# Mutating a minibinder against a Conexibacter anti-sigma factor antagonist

The target is an anti-sigma factor antagonist from Conexibacter.

Target sequence: MTIEHDIGNAHDGPFGLHAAKLGGTYRMRLRGEFDLAAVETVEDALARAFDGDTQLLEIDLGQLTFLDSSGLRTILEARDRAASSGVRLRLVRGIEPVQRVFAITGLEASLPFADEPCG

Starting binder sequence: SRKRYKAMFEILYNLLKKYVEGGNEKVKEIFEKFEKVRNSDLPLEEKAKILKQLFRELLEAAR

All structures and binding effects here are computational predictions, with no experimental measurement behind them.

## R4->H + L15->I

The modelled interaction of the R4->H + L15->I mutant is about as strong as that of the starting binder, which remains the working design. Both mutations lie in helix 1. Histidine 4 trades arginine's salt bridge with target E43 for a hydrogen bond and still rests against target L36 and V39. Isoleucine 15 meets target I104 and T105, as leucine did. Elsewhere, binder K18 and L59 lose their contacts with target I104, and binder E60 its salt bridge with target R100, at no evident net cost.

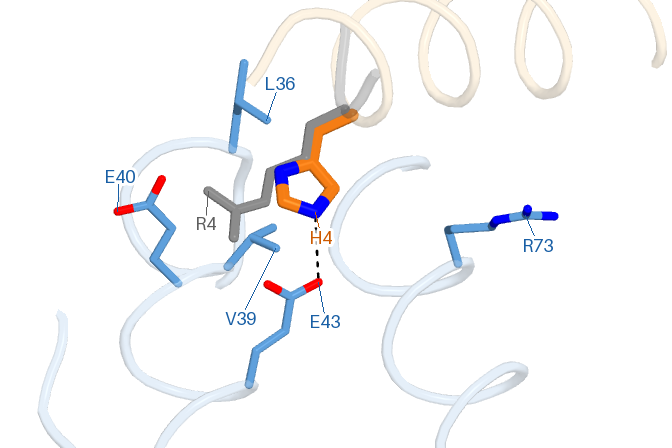
R4->H near target L36, V39 and E43, with the old side chain gray, the new one orange and target residues blue. These views use one predicted model apiece and draw its polar contacts as dashes; some don't hold up in repeat predictions, and the text doesn't count them.

## Y5->F + L12->T

The Y5->F + L12->T mutant gains predicted affinity and becomes the working design. In helix 1, leucine 12 had no stable contact, whereas threonine hydrogen-bonds to target S69. Binder M8 also gains a backbone hydrogen bond to that serine. Binder positions 4 and 5 both slip away from target L36. The new polar pairing plausibly outweighs the lost packing, though neither mutation is tested alone.

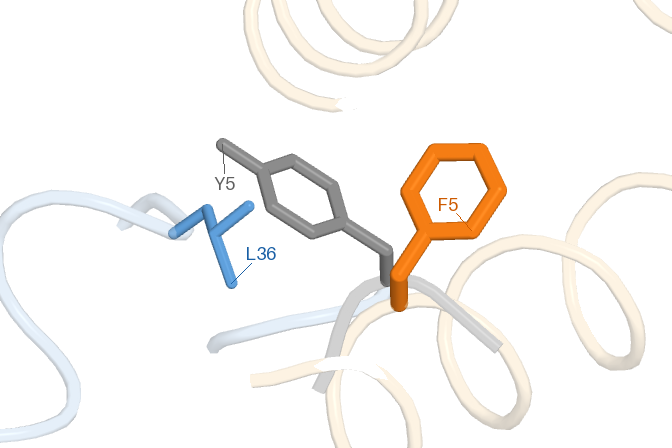
Y5->F beside target L36.

## L15->F + K52->Y + F55->H + E60->V

Once L15->F + K52->Y + F55->H + E60->V is made, the binder is expected to grip the target far more loosely than the working design does. No reliable bound structure emerges, so only the old contacts offer clues. In helix 3, K52 forms salt bridges with target E33 and D35, and F55 lies against target D68, S69 and V101. Tyrosine removes the charge, and histidine is smaller and more polar than phenylalanine. Either could matter, as could added bulk at 15 beside target I104 and T105. Binder E60 only grazes target R100.

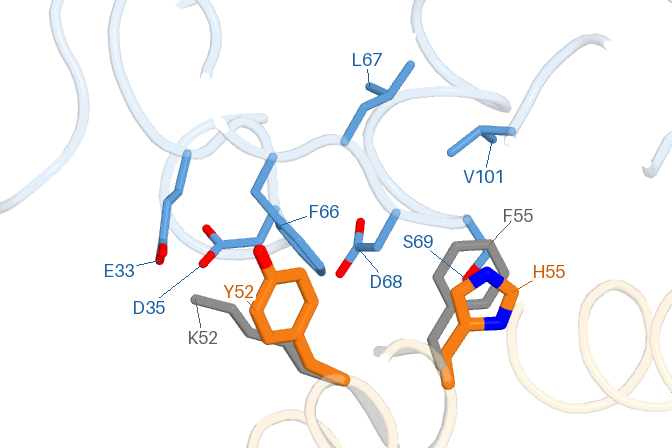
K52->Y and F55->H, laid onto the earlier design's pose, near target E33, D35, D68 and V101.

## A48->I + E60->I

As a result of A48->I + E60->I, predicted affinity decreases, and the working design stays. In helix 3, isoleucine 48 packs against target L36, which alanine only brushed, while isoleucine 60 loses glutamate's faint contact with target R100. Removing an acid near that arginine may hurt, and β-branched residues suit helices poorly. Whatever the cause, extra hydrophobic contact does not ensure a better design.

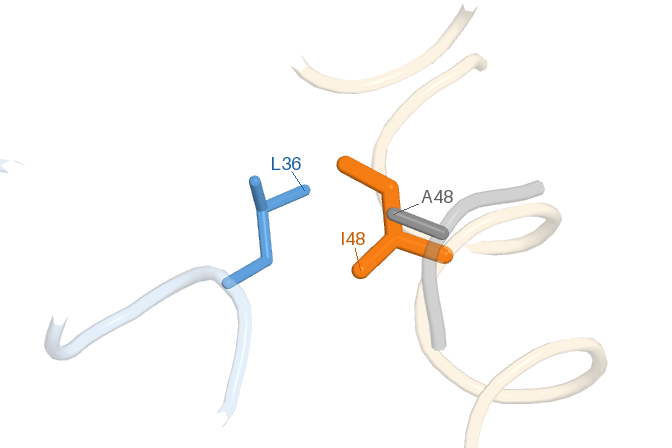
A48->I beside target L36.

## R4->Y + F55->H

The modelled interaction of the R4->Y + F55->H mutant is far weaker than the working design's, and its placement on the target is uncertain. Tyrosine cannot reproduce the salt bridge from binder R4 to target E43. Histidine again replaces the phenyl ring lying against target D68, S69 and V101. Its recurrence makes F55->H a suspect, without clearing R4->Y.

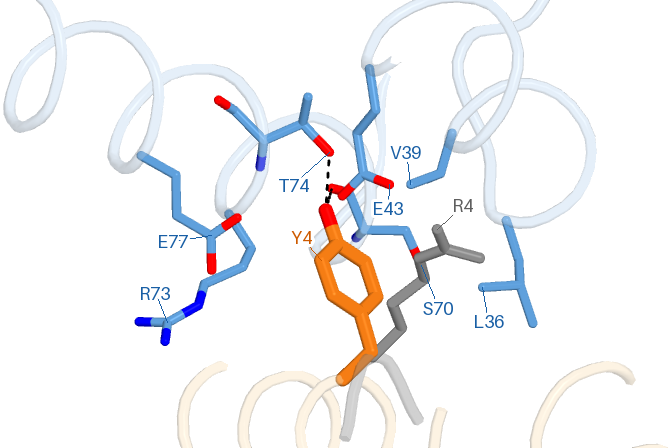
R4->Y near target V39, E43 and R73.

## K3->R + R4->H

The K3->R + R4->H mutant gains predicted affinity and is adopted as the working design. Histidine 4 replaces the salt bridge to target E43 with a hydrogen bond and nestles against target V39, E40 and E43. Its compact polar ring seems suited to this partly acidic patch. Lysine 3 had no lasting contact, and arginine comes close to target R73, a like-charge approach that does not explain a gain. R4->H brought no net benefit alongside L15->I, so its value may depend on context.

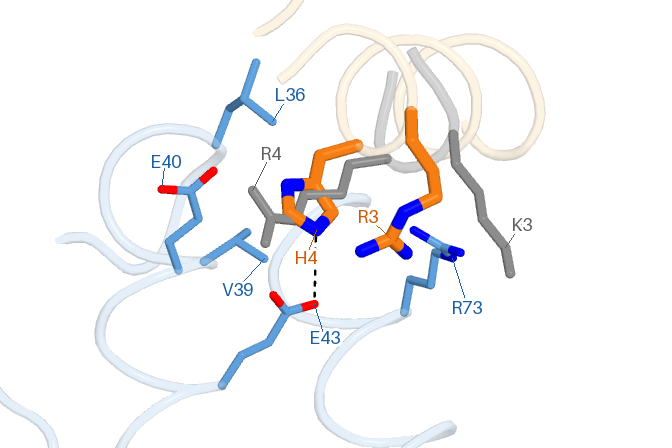
K3->R and R4->H near target V39, E40, E43 and R73.

## H4->Y + K52->V

With H4->Y + K52->V in place, the binder is expected to hold the target far more loosely than the working design does, and no dependable pose is found. Tyrosine may be too long for histidine's niche by target V39, E40 and E43. Valine 52 lacks both the charge to pair with target E33 and D35 and lysine's long stem, which lies against target F66. Either change could be responsible.

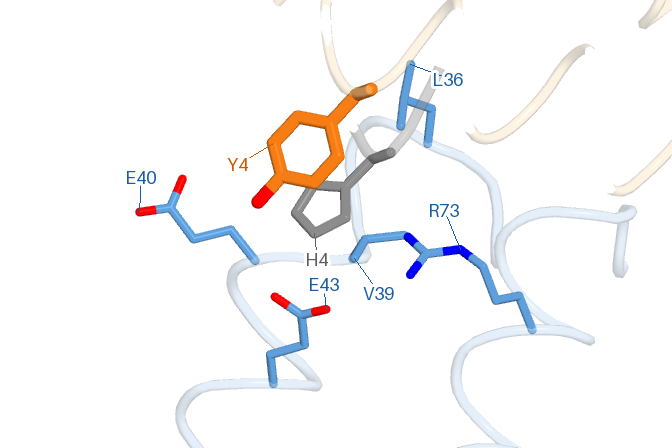
H4->Y near target V39, E40 and E43.

## F5->Y + A7->S + K52->I + F55->Y

As a result of F5->Y + A7->S + K52->I + F55->Y, predicted affinity falls sharply, leaving no trustworthy pose. In the working design, F5 now touches target L36, and A7 touches target R73. Tyrosine 5 was tolerated in the starting binder, so suspicion falls more on helix 3. Isoleucine 52 cannot pair with target E33 and D35, and tyrosine 55 adds a hydroxyl that may find no room near target V101.

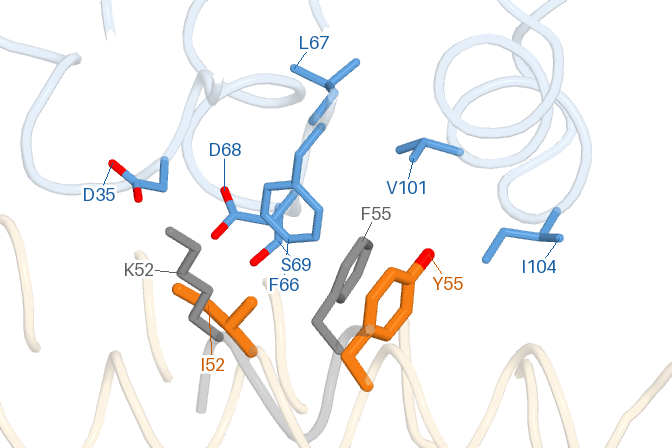
F55->Y and K52->I, laid onto the earlier design's pose, near target D35, F66, D68 and V101.

## L15->I + E29->K + L51->I

The modelled interaction of the L15->I + E29->K + L51->I mutant gains strength over the working design, which it replaces. Isoleucine 15 keeps leucine's contact with target T105 but leaves target I104. Binder Y19 gains a hydrogen bond to the backbone of that I104, and binder L58 now packs against it. Positions 29, in helix 2, and 51, in helix 3, have no persistent target contact before or after. The helices may settle differently around target I104, but no single mutation can be credited.

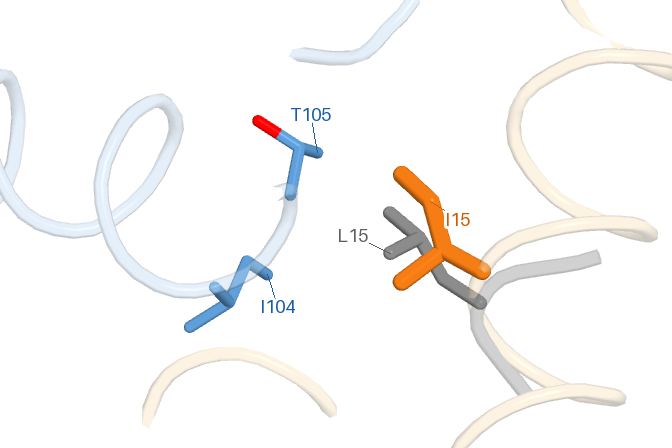
L15->I beside target I104 and T105.

## L59->F + A62->K

The L59->F + A62->K mutant loses much of its predicted affinity and has no convincing bound pose. Binder L59, in helix 3, sits against target V101 and makes a backbone hydrogen bond with target R100. A rigid ring may fit that spot poorly. Lysine 62 replaces an alanine that just reaches target I104, and brings positive charge near target R100, another possible penalty.

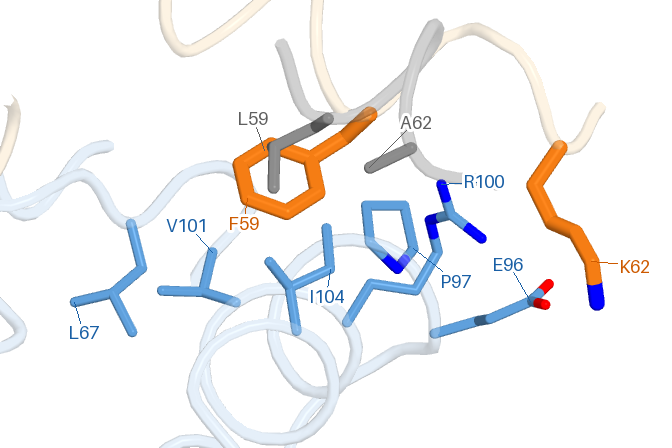
L59->F and A62->K near target R100, V101 and I104.

## S1->T + F5->H + A7->M + L59->W

Once S1->T + F5->H + A7->M + L59->W is made, the binder's expected grip is far looser than the working design's, with no clear docking position. Tryptophan puts a still larger ring at 59, by target V101. Histidine 5 offers target L36 a more polar partner, and methionine 7 may crowd target R73. Binder S1 scarcely reaches target E40. Poor fit at 59 would agree with the previous mutant, but is not isolated.

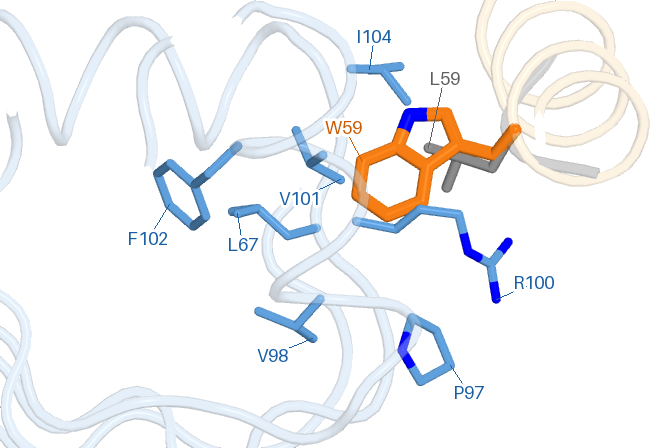
L59->W, laid onto the earlier design's pose, near target R100, V101 and I104.

## T12->S + K52->R + L58->V

As a result of T12->S + K52->R + L58->V, predicted affinity drops steeply, and the bound arrangement becomes uncertain. Each mutation looks conservative. Serine keeps the hydroxyl that binder T12 offers target S69, arginine keeps the charge facing target E33 and D35, and valine is a shorter hydrophobe for target I104. The loss suggests that shape and reach matter at one or more of these sites.

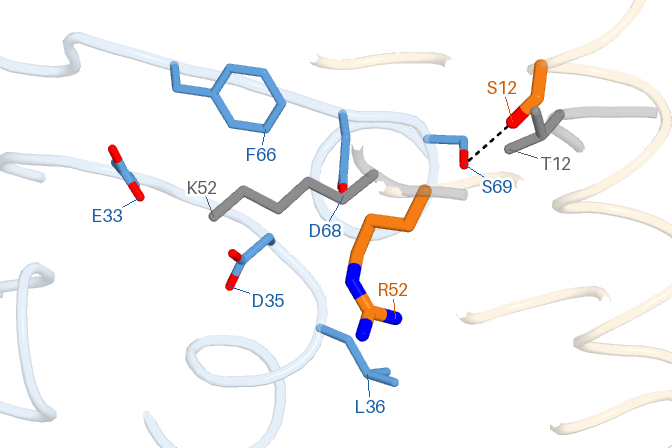
K52->R and T12->S near target E33, D35, F66 and S69.

## M8->F + F55->D + A62->I + R63->Y

The modelled interaction of the M8->F + F55->D + A62->I + R63->Y mutant is far weaker than the working design's, with no credible pose. Aspartate 55 removes the ring and places an acid beside target D68, where repulsion is likely. Tyrosine 63 gives up the terminal arginine's salt bridge with target E96. The mutant also adds bulk at 8, by target L36 and S69, and at 62, by target I104.

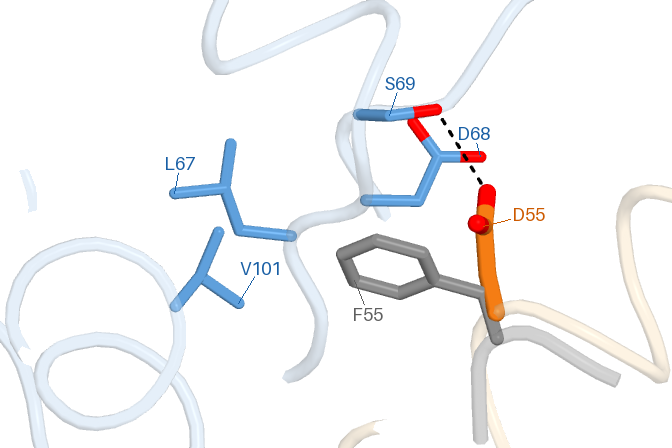
F55->D near target D68, S69 and V101.

## H4->N + A48->G + F55->G + L59->V

The H4->N + A48->G + F55->G + L59->V mutant suffers a large loss of predicted affinity and cannot be placed reliably. Every side chain shrinks. Asparagine 4 offers less surface to target V39, E40 and E43, while glycine 55 and valine 59 probably leave target V101 uncovered. Glycines at 48 and 55 may also destabilize helix 3.

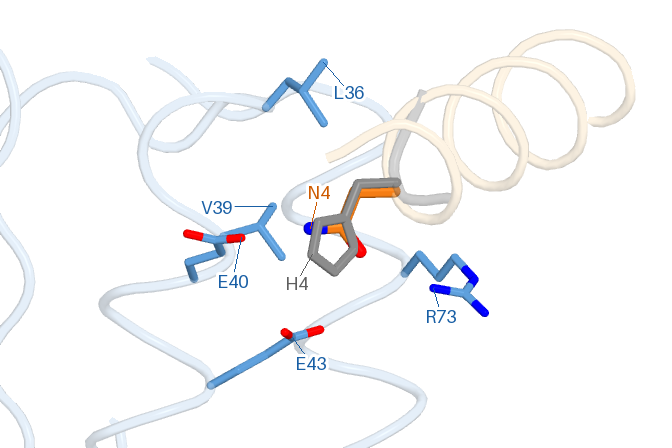
H4->N near target V39, E40 and E43.

## A7->G + I11->M + L16->M + K49->R

With A7->G + I11->M + L16->M + K49->R, the binder is expected to grip the target more tightly, and this becomes the working design. In helix 1, isoleucine 11 touched target S69 and R73. The longer, flexible methionine keeps both and also reaches hydrophobic target L72. Glycine 7 retains only a trace of alanine's contact with target R73, and positions 16 and 49 remain without stable target contacts. Methionine 11 is the most visible explanation, though it is not tested separately.

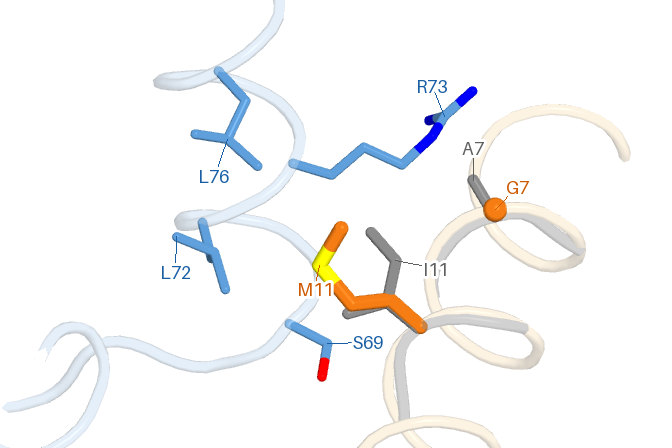
I11->M and A7->G near target S69, L72 and R73.

## I15->L + F55->V

As a result of I15->L + F55->V, predicted affinity decreases greatly, and no well-defined complex forms in the model. Leucine 15, beside target T105, was compatible with earlier working designs. That points toward valine 55, which is hydrophobic but probably too short to span target D68, S69 and V101 as phenylalanine does.

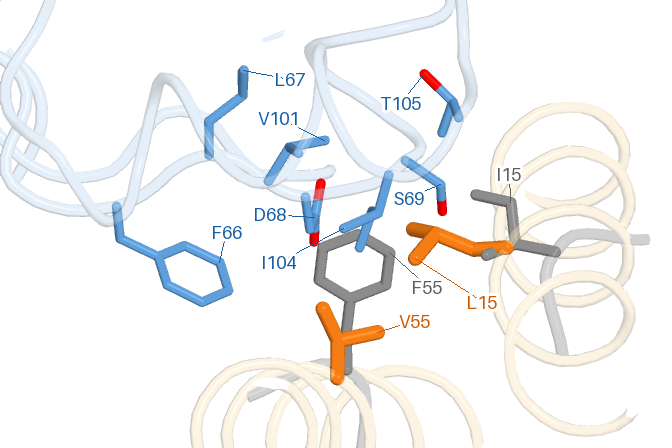
F55->V and I15->L near target D68, S69, V101 and T105.

## M8->F + Y19->H + A62->F + R63->Y

The modelled interaction of the M8->F + Y19->H + A62->F + R63->Y mutant roughly matches the working design's, and it is not carried forward. Phenylalanine 8 keeps methionine's contacts with target L36 and S70 and adds D68 and S69, including a backbone hydrogen bond to the latter. Histidine 19 preserves tyrosine's packing and hydrogen bond at target I104, and phenylalanine 62 gains packing on target R100 and I104. Against this, binder positions 63 and 60 lose salt bridges with target E96 and R100, respectively. Gains and losses may cancel.

Since M8->F and R63->Y are tolerated here, F55->D looks more suspect in the earlier mutant that shared them, although other positions differ too.

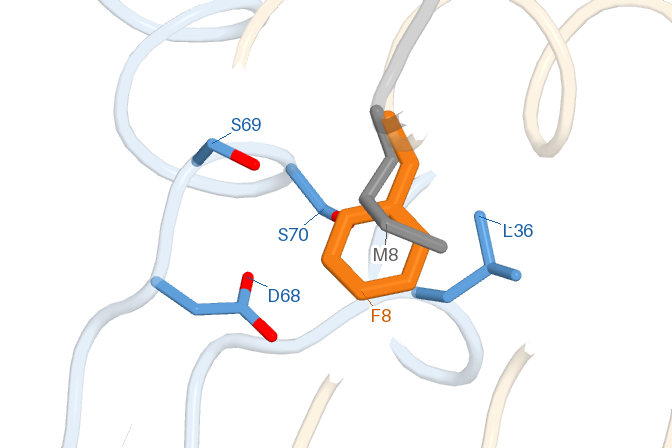
M8->F near target L36, D68, S69 and S70.

## The resulting design

The best design overall carries K3->R + R4->H + Y5->F + A7->G + I11->M + L12->T + L15->I + L16->M + E29->K + K49->R + L51->I. It is predicted to bind far better than the starting binder, with a confidently modelled interface. In this model, binder R3 also forms a salt bridge with target E43.

Final binder sequence: SRRHFKGMFEMTYNIMKKYVEGGNEKVKKIFEKFEKVRNSDLPLEEKARIIKQLFRELLEAAR

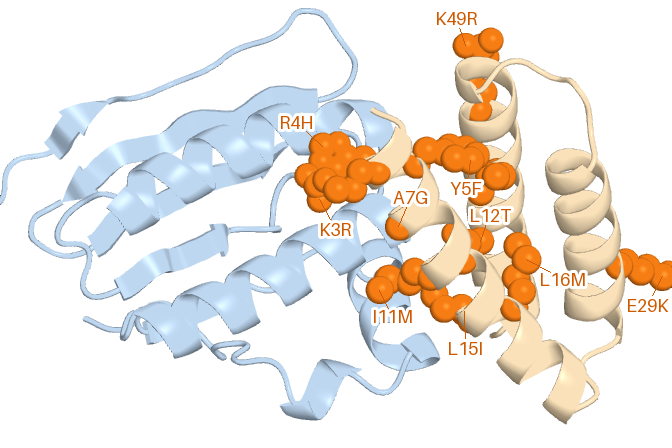
The final complex, with the target pale blue, the binder pale orange and side chains that differ from the start as orange spheres.

## What this target wants

In helix 3, the predictions favor keeping lysine 52 against target E33, D35 and F66, phenylalanine 55 across target D68, S69 and V101, and leucine 59 against target R100, V101 and I104. Every mutant altering one of these fares far worse, even with similar side chains, though each carries other mutations too. Binder R56, never varied, adds a salt bridge to target E33. Binder E60 and R63 pair with target R100 and E96, but those salt bridges appear dispensable when packing is gained nearby.

Helix 1 offers more room for change. The predictions favor histidine 4 at target E43, methionine 11 reaching target L72, threonine 12 hydrogen-bonding to target S69, and isoleucine 15 at target T105. Hydrophobic residues at 5 and 8 cover target L36, and a polar ring at 19, tyrosine or histidine, bonds to the backbone of target I104.

The modelled results argue against replacing F55, removing or reshaping the charge at 52, or resizing L59, and, less clearly, against tyrosine or asparagine at 4. They also give no reason to add bulk merely to make more contact.